The starting design was an antibody Fv set against cytochrome c from an Acidobacteriota bacterium.

Target sequence: MRLHYKRLLAASLSIIAFSLTACDSSSSASRHPLTIEEQHGREVFQASCAICHNAYKEEPLQGPPLVGMFRKQALPSGMPATDPHVRETIMTGRRNMPPFNAVLDEKQLNDLMAFLHTL

Starting design: VH: EVQLQQSGAELVRPGSSVKISCKGSGYNFLLASMNWVKQRPGQGLEWIGQIFPRWGITNYNGKFKGKATLTADKSSSTAYMQLSSLTSEDSAVYFCASPNLDYQTDEVFWGQGTSVTVSS VL: DIVLTQSPASLTVSLGQRATISCRASESLLYQGFSALHWYQQKPGQPPKLLIYRASRLESGIPARFSGSGSRTDFTLTINPVEADDVATYYCQQDLKAPLTFGGGTKLEIK

Here is the predicted structure of the unmutated complex.
């Protein structure tokens, strides 16, 4: 029976968290507010990218996870993790990643880049 | 099981158009690209282009821009390639291919090929 | 465009011998710590069949006598030992970026 299912009903003792309205004591310190541009970039990411890329988990999907992508020494391709190389990859595509040059306008691309820098 | 079923052989006249199909089953058609490859008799393989059905994004080899038009019907999981202004140089076998590329492994599924013969 | 240069164009070997096919790319194919270079086998009247992906990984169902090596720009397909079923044309192919390109092919024959 020790096979492959587990039910984890962990009642996390959120320190926080008074049961009621007092729970807004903000135990969410691990999240940072996004600018308006970064929020728009996240919406672009959700619409076109999230189905293949995890932004906040290290688990790969069809594409690699993007957690901390600009804090790393190199992109998955081995090229420097710089804005020009990332923009080129998005616009022209790589392997099973579509080229988005006909779908994203300049503002969407800029806002997407702003969001990716928050990862 | 994954299958890519292509439409049957075509015999067509110069200057006309032809539209060939590739129906995919057994995988997620919307998340994989559909690629088209040309092979003339006794020749190598040429990539024509691809379509990403979820976004409707197409990407063409420059050699085939204006010659090939790629479309997809999401509801029937079918990709199409139309070849226009046919000449004898368009006589070839055309394959569809759909890569299933994840982070760890690659698979590529191929159709059986469609023969197009352009006769004067 | 990324040009793939295969050599030789044709190769004749005896059964049981080693066959070696080379592919050189005009630019690095490195992607995510692997090279986006793949090897296909094609027999007459059939679609291409994937043998080796990402330069060196054996596709499921392909015999272990097929192997791939190399990285970045210089790649090799090795067939050892060569068997009668291996009579075919072999292509390298890159999918790093569009246009996707194939090598010119290497026809393997057995003497």
């Amino acid at each position: 029976m020790r096979l492959h299912y587990k039910r984890l009903l962990a009642a996390s003792l959120s320190i926080i968290a008074f049961s009621l309205t007092a729970c807004d004591s903000s135990s969410s310190a691990s999240r940072h507010p996004l600018t308006i541009e970064e929020q728009h970039g996240r919406e672009v990411f959700q619409a076109s990218c999230a189905i293949c890329h995890n932004a906040y988990k290290e688990e790969p999907l069809q594409g690699p996870p993007l957690v901390g992508m600009f804090r790393k020494q190199a992109l998955p391709s081995g090229m420097p993790a710089t804005d020009p190389h990332v923009r080129e990859t998005i616009m022209t595509g790589r392997r099973n990643m579509p080229p988005f040059n006909a779908v994203l306008d300049e503002k969407q691309l800029n806002d997407l880049m702003a969001f990716l820098h928050t990862l | 099981e994954v299958q890519l079923q292509q439409s049957g052989a075509e015999l067509v006249r110069p200057g006309s158009s032809v539209k060939i199909s590739c129906k995919g089953s057994g995988y997620n058609f919307l998340l994989a690209s559909m690629n088209w490859v040309k092979q003339r008799p006794g020749q190598g393989l040429e990539w024509i282009g691809q379509i990403f059905p979820r976004w409707g994004i197409t990407n063409y080899n420059g050699k085939f821009k204006g010659k090939a038009t790629l479309t997809a019907d999401k509801s029937s999981s079918t990709a199409y390639m139309q070849l226009s202004s046919l000449t004898s140089e368009d006589s070839a076998v055309y394959f569809c291919a759909s890569p299933n590329l994840d982070y760890q492994t690659d698979e590529v599924f191929w159709g059986q090929g469609t023969s197009v013969t352009v006769s004067s | 465009d990324i040009v793939l240069t295969q050599s030789p164009a044709s190769l004749t070997v005896s059964l049981g011998q080693r066959a070696t096919i080379s592919c050189r790319a005009s630019e690095s194919l490195l992607y995510q710590g692997f090279s986006a270079l793949h090897w296909y086998q094609q027999k007459p009247g059939q679609p291409p069949k994937l043998l080796i992906y990402r330069a060196s990984r054996l596709e499921s169902g392909i015999p272990a006598r097929f192997s791939g090596s190399g990285s970045r720009t210089d790649f090799t397909l090795t067939i050892n030992p060569v068997e009668a079923d291996d009579v075919a044309t072999y292509y390298c192919q890159q999918d790093l970026k569009a246009p996707l390109t194939f090598g010119g092919g290497t026809k393997l024959e057995i003497k």

Residues are numbered sequentially along each chain, and those labelled VH or VL belong to the binder. All structures and binding effects here are computed estimates that only experiments could confirm.

The Fv sat mainly on target loops. VH F52, W55 and I57 of CDR-H2 covered the stretch from N96 to V103, while VH L31 and R54 lay against I51. The target's R95 was surrounded by VL Y31 and F34, formed salt bridges with VH D106 and VL D95, and lay near the like charge of VL R54.

## Variant 1

Owing to VH F52→M and VL L30→Y, the complex was predicted to weaken sharply. VH F52 had packed across the target's N96, M97, P98 and P99, whereas VL L30, in CDR-L1, only grazed S77. The variant gave no reliable pose. Flexible methionine may replace a flat ring poorly against prolines, but either edit could have been responsible. The starting design remained the current lead.

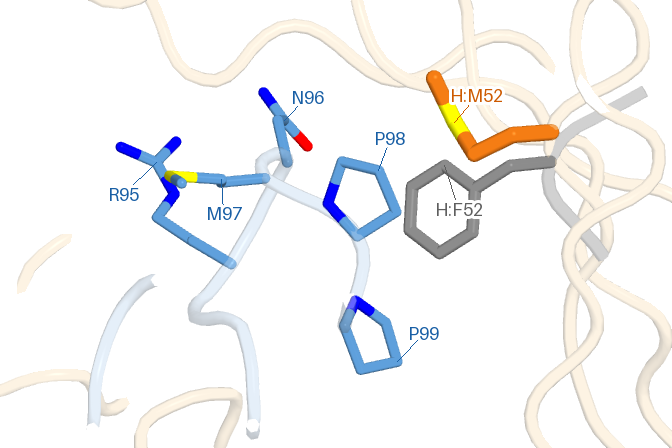
VH F52→M beside target residues R95 to P99, with the old side chain gray, the new one orange and the target blue. These views use one predicted model apiece and draw its polar contacts as dashes; only those that persist from model to model count as bonds in the text.

## Variant 2

Introducing VH N100→F and VL L100→F raised the predicted affinity. Neither original residue, in CDR-H3 and CDR-L3 respectively, had a steady target contact. VH F100 still had none, but VL F100 packed on R95. An aromatic face suits arginine's flat, charged tip, which may explain the gain, although the edits were never separated. Both were carried forward.

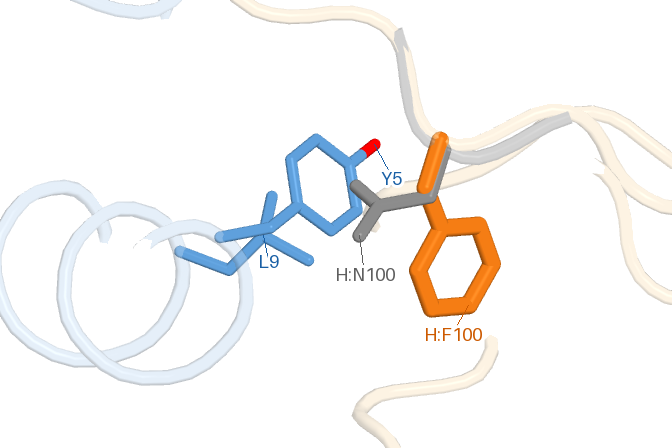
VH N100→F near target Y5 and L9, with the old binder laid onto the new pose.

## Variant 3

With VH L101→E and VL R54→L, the predicted result was a large loss of binding. VH L101, in CDR-H3, had packed on R95 and N96 and made a backbone hydrogen bond to N96. VL R54, in CDR-L2, had placed a positive charge near R95. Both edits might seem to suit that arginine, yet no dependable pose emerged. Burying glutamate in place of leucine may have been costly, or VL R54 may have supported the neighbouring loops. Neither edit was kept.

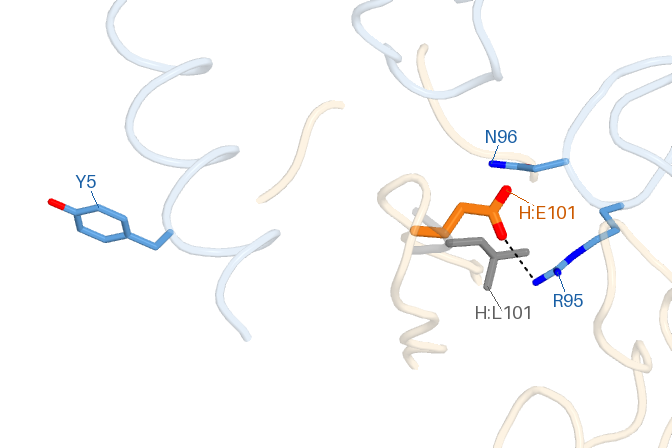
VH L101→E with target Y5, R95 and N96.

## Variant 4

The edit VL L96→P left the modelled hold on the target much looser. This CDR-L3 residue lost its backbone hydrogen bond with R95, and VL Y31 stopped packing on that arginine. New contacts from VH S33 to N96 and VH Y103 to G63 did not compensate. Proline lacks an amide hydrogen and restricts the backbone, so it probably disturbed the loop's fit around R95. The current lead stood.

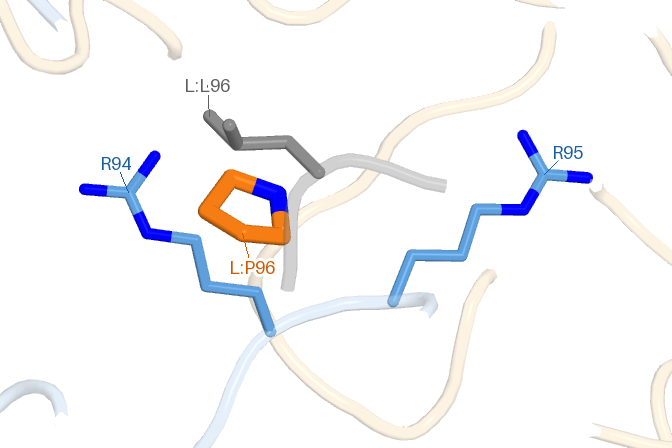
VL L96→P with target R94 and R95.

## Variant 5

Owing to VH W55→G and VL L96→W, the complex was expected to be far weaker. VH W55 had spanned the target's S48, I51, P98 and F100, and VL L96 had supplied its backbone bond to R95. The variant could not be placed with confidence. Glycine removed a broad nonpolar surface, while tryptophan may have crowded CDR-L3. Either could explain the loss, and both were dropped.

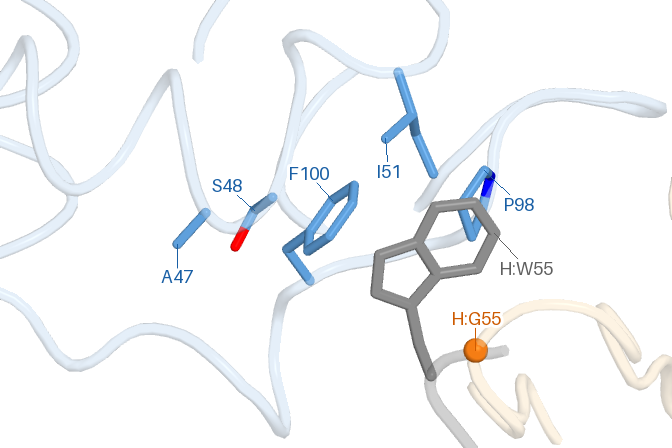
VH W55→G with target A47, S48, I51, P98 and F100.

## Variant 6

Introducing VH T105→V left the predicted affinity about the same. The CDR-H3 threonine had no steady contact, and the similarly shaped valine packed on the target's R2. That contact lay outside the main site and apparently added little, so the edit was not kept.

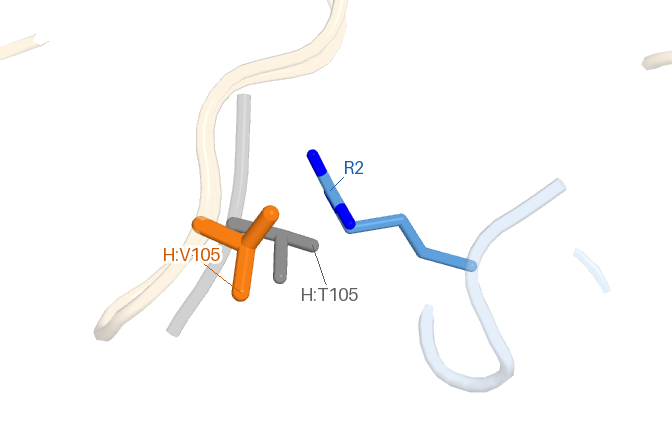
VH T105→V with target R2.

## Variant 7

With VL K97→Y, the predicted result was an improvement in binding. Both residues packed on the target's R94 from CDR-L3, so the difference probably lay in their chemistry. Lysine put a positive charge beside another, whereas tyrosine offered a neutral ring for the arginine to rest against. This variant became the current lead.

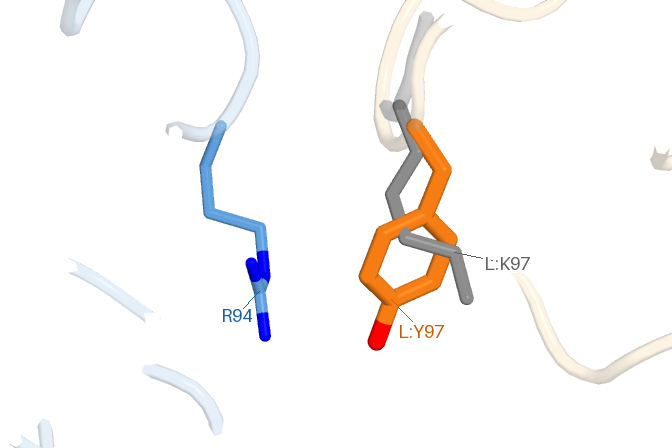
VL K97→Y with target R94.

## Variant 8

The edits VH F52→M and VH D106→Q greatly loosened the modelled hold. VH F52 had packed on N96, M97 and P98, and VH D106, in CDR-H3, had formed a salt bridge with R95 that neutral glutamine cannot make. No credible pose was found. Methionine at VH 52 had again accompanied a large loss, though again with a partner edit that could share the blame. The current lead was unchanged.

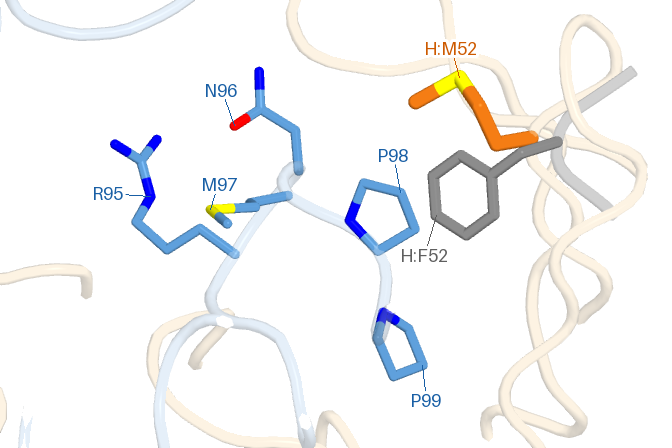
VH F52→M with target R95, N96, M97, P98 and P99.

## Variant 9

After VH Y103→N, the complex was predicted to hold much as before. The CDR-H3 tyrosine had packed on the target's P60 and P64, while the smaller asparagine reached only P60. The ring's contact with P64 therefore seemed dispensable, but with nothing gained, tyrosine stayed.

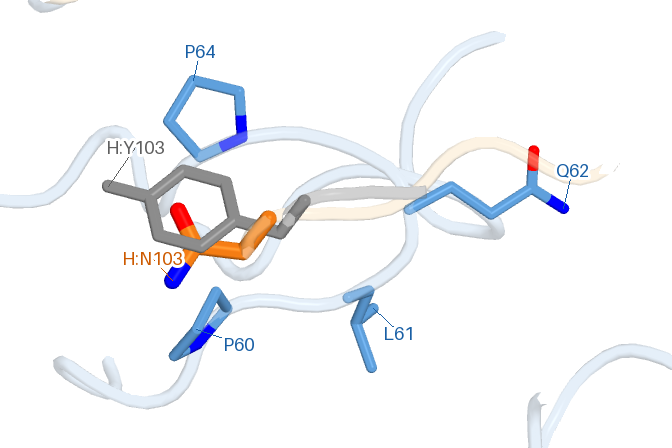
VH Y103→N with target P60, L61, Q62 and P64.

## Variant 10

Introducing VH N28→L made little difference to the predicted affinity. This CDR-H1 asparagine had only brushed the target's L9, and leucine made no lasting contact. The extra nonpolar surface apparently found no partner, and the edit was set aside.

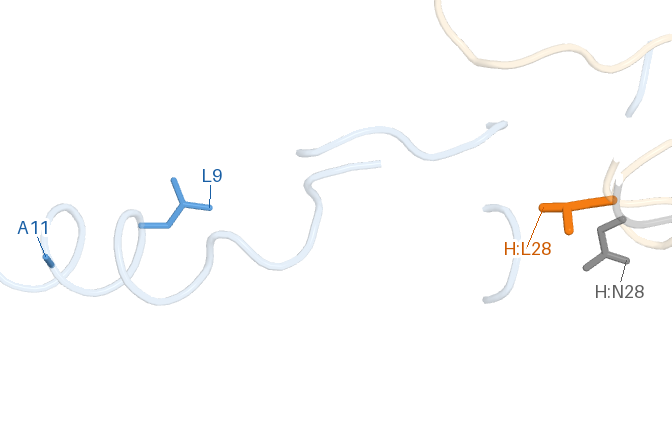
VH N28→L with target L9 and A11.

## Variant 11

With VH A32→G, essentially no change in binding was predicted. Neither residue touched the target steadily, and CDR-H1 seemed to tolerate losing the methyl group. Alanine was retained.

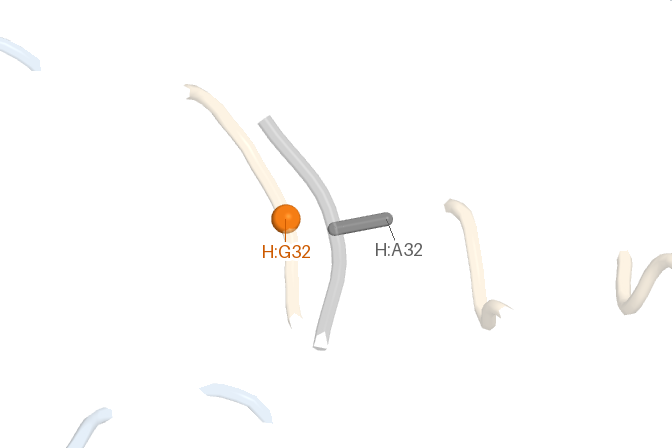
VH A32→G, with no target residue close enough to be drawn.

## Variant 12

The CDR-H2 edits VH F52→I and VH R54→L made the modelled hold far looser. Where phenylalanine had covered N96, M97 and P98, isoleucine met only P98, and VH L54 lost the arginine's packing on I51. VH W55 gained contact with S48, but not enough to compensate. The shorter, branched side chains probably left the surface poorly filled, although their separate costs were unknown. Both were discarded.

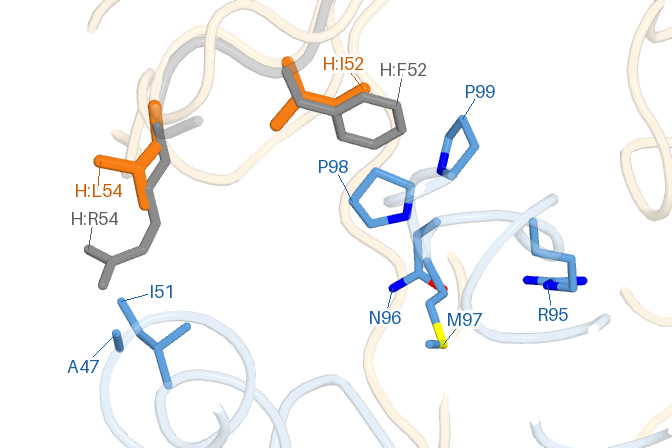
VH F52→I and VH R54→L with target A47, I51 and R95 to P99.

## Variant 13

After VH R54→Y and VH D102→T, the complex was expected to be about as strong as before. Tyrosine preserved the packing on I51, suggesting that reach mattered more than charge at VH 54. In CDR-H3, VH T102 lost the aspartate's faint contact with Q62, while elsewhere VH W55 gained packing on S48 and a hydrogen bond to its backbone. The current lead stayed in place.

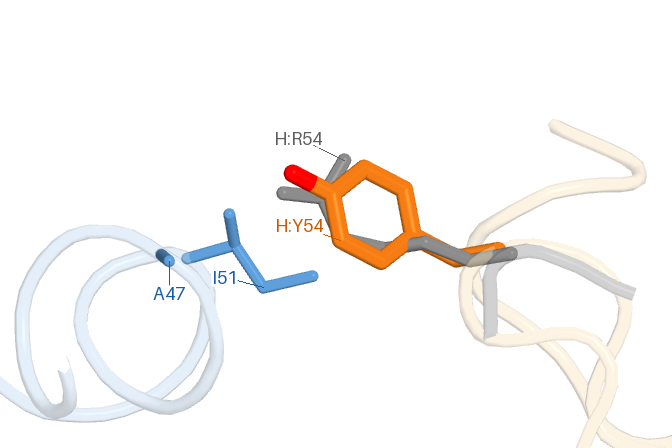
VH R54→Y with target A47 and I51.

## Variant 14

Introducing VH D102→T and VH Q104→T raised the predicted affinity. VH T102 only skimmed Q62, as the aspartate had, and VH 104 made no steady contact before or after. VH L101 switched its backbone hydrogen bond from N96 to Q62, and VH W55 gained the same S48 contacts seen in variant 13, where they had brought no net benefit. The threonines may have reshaped CDR-H3, but the contacts did not clearly explain the gain or assign it to either edit. Both were kept.

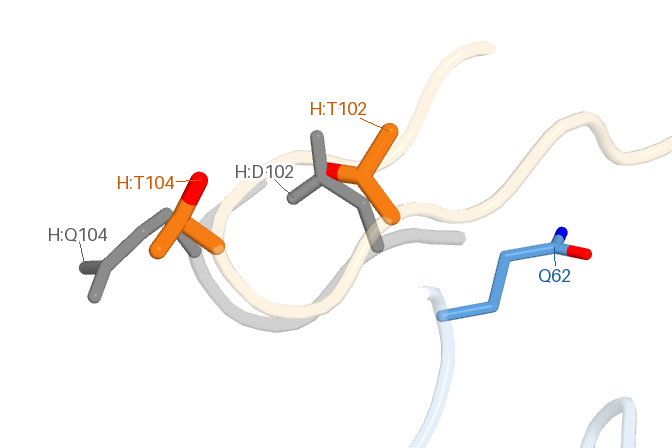
VH D102→T and VH Q104→T with target Q62.

## What the predictions favor

Variant 14 was the best design overall, with a confidently modelled interface and much stronger predicted binding than the start. It carried VH N100→F, D102→T and Q104→T, together with VL K97→Y and L100→F.

Final design: VH: EVQLQQSGAELVRPGSSVKISCKGSGYNFLLASMNWVKQRPGQGLEWIGQIFPRWGITNYNGKFKGKATLTADKSSSTAYMQLSSLTSEDSAVYFCASPFLTYTTDEVFWGQGTSVTVSS VL: DIVLTQSPASLTVSLGQRATISCRASESLLYQGFSALHWYQQKPGQPPKLLIYRASRLESGIPARFSGSGSRTDFTLTINPVEADDVATYYCQQDLYAPFTFGGGTKLEIK

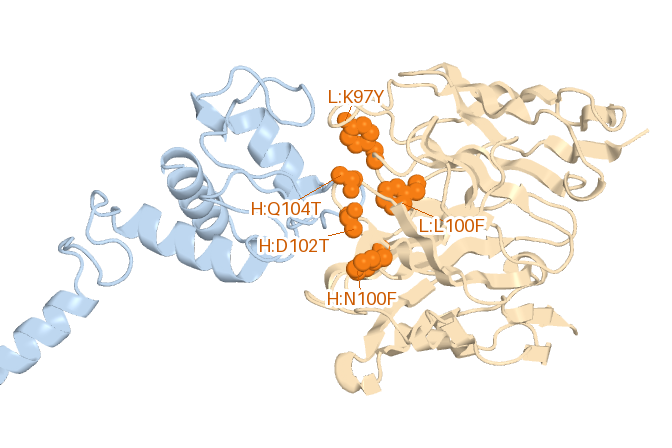
The whole final complex, with the target pale blue, the binder pale orange and side chains that differ from the start as orange spheres.

The predictions favor surrounding the target's R94 and R95 with aromatic rings, at VL 31, 34, 97 and 100, while keeping the acidic VH D106 and VL D95 and the backbone bonds from VL D95 and L96. On the neighbouring surface, from N96 to F100 and across to I51, they favor the broad rings of VH F52 and W55, supported by nonpolar VH L31, I57 and L101. VH 54 appears to need a side chain that reaches I51, such as arginine or tyrosine.

The clearest thing to avoid is proline at VL 96. On evidence from paired edits only, it also looks risky to replace the CDR-H2 rings, put a charge at VH 101, neutralize VH D106 or remove VL R54 simply because of its charge. The edits tried at VH 28, 32, 103 and 105 offered little predicted benefit.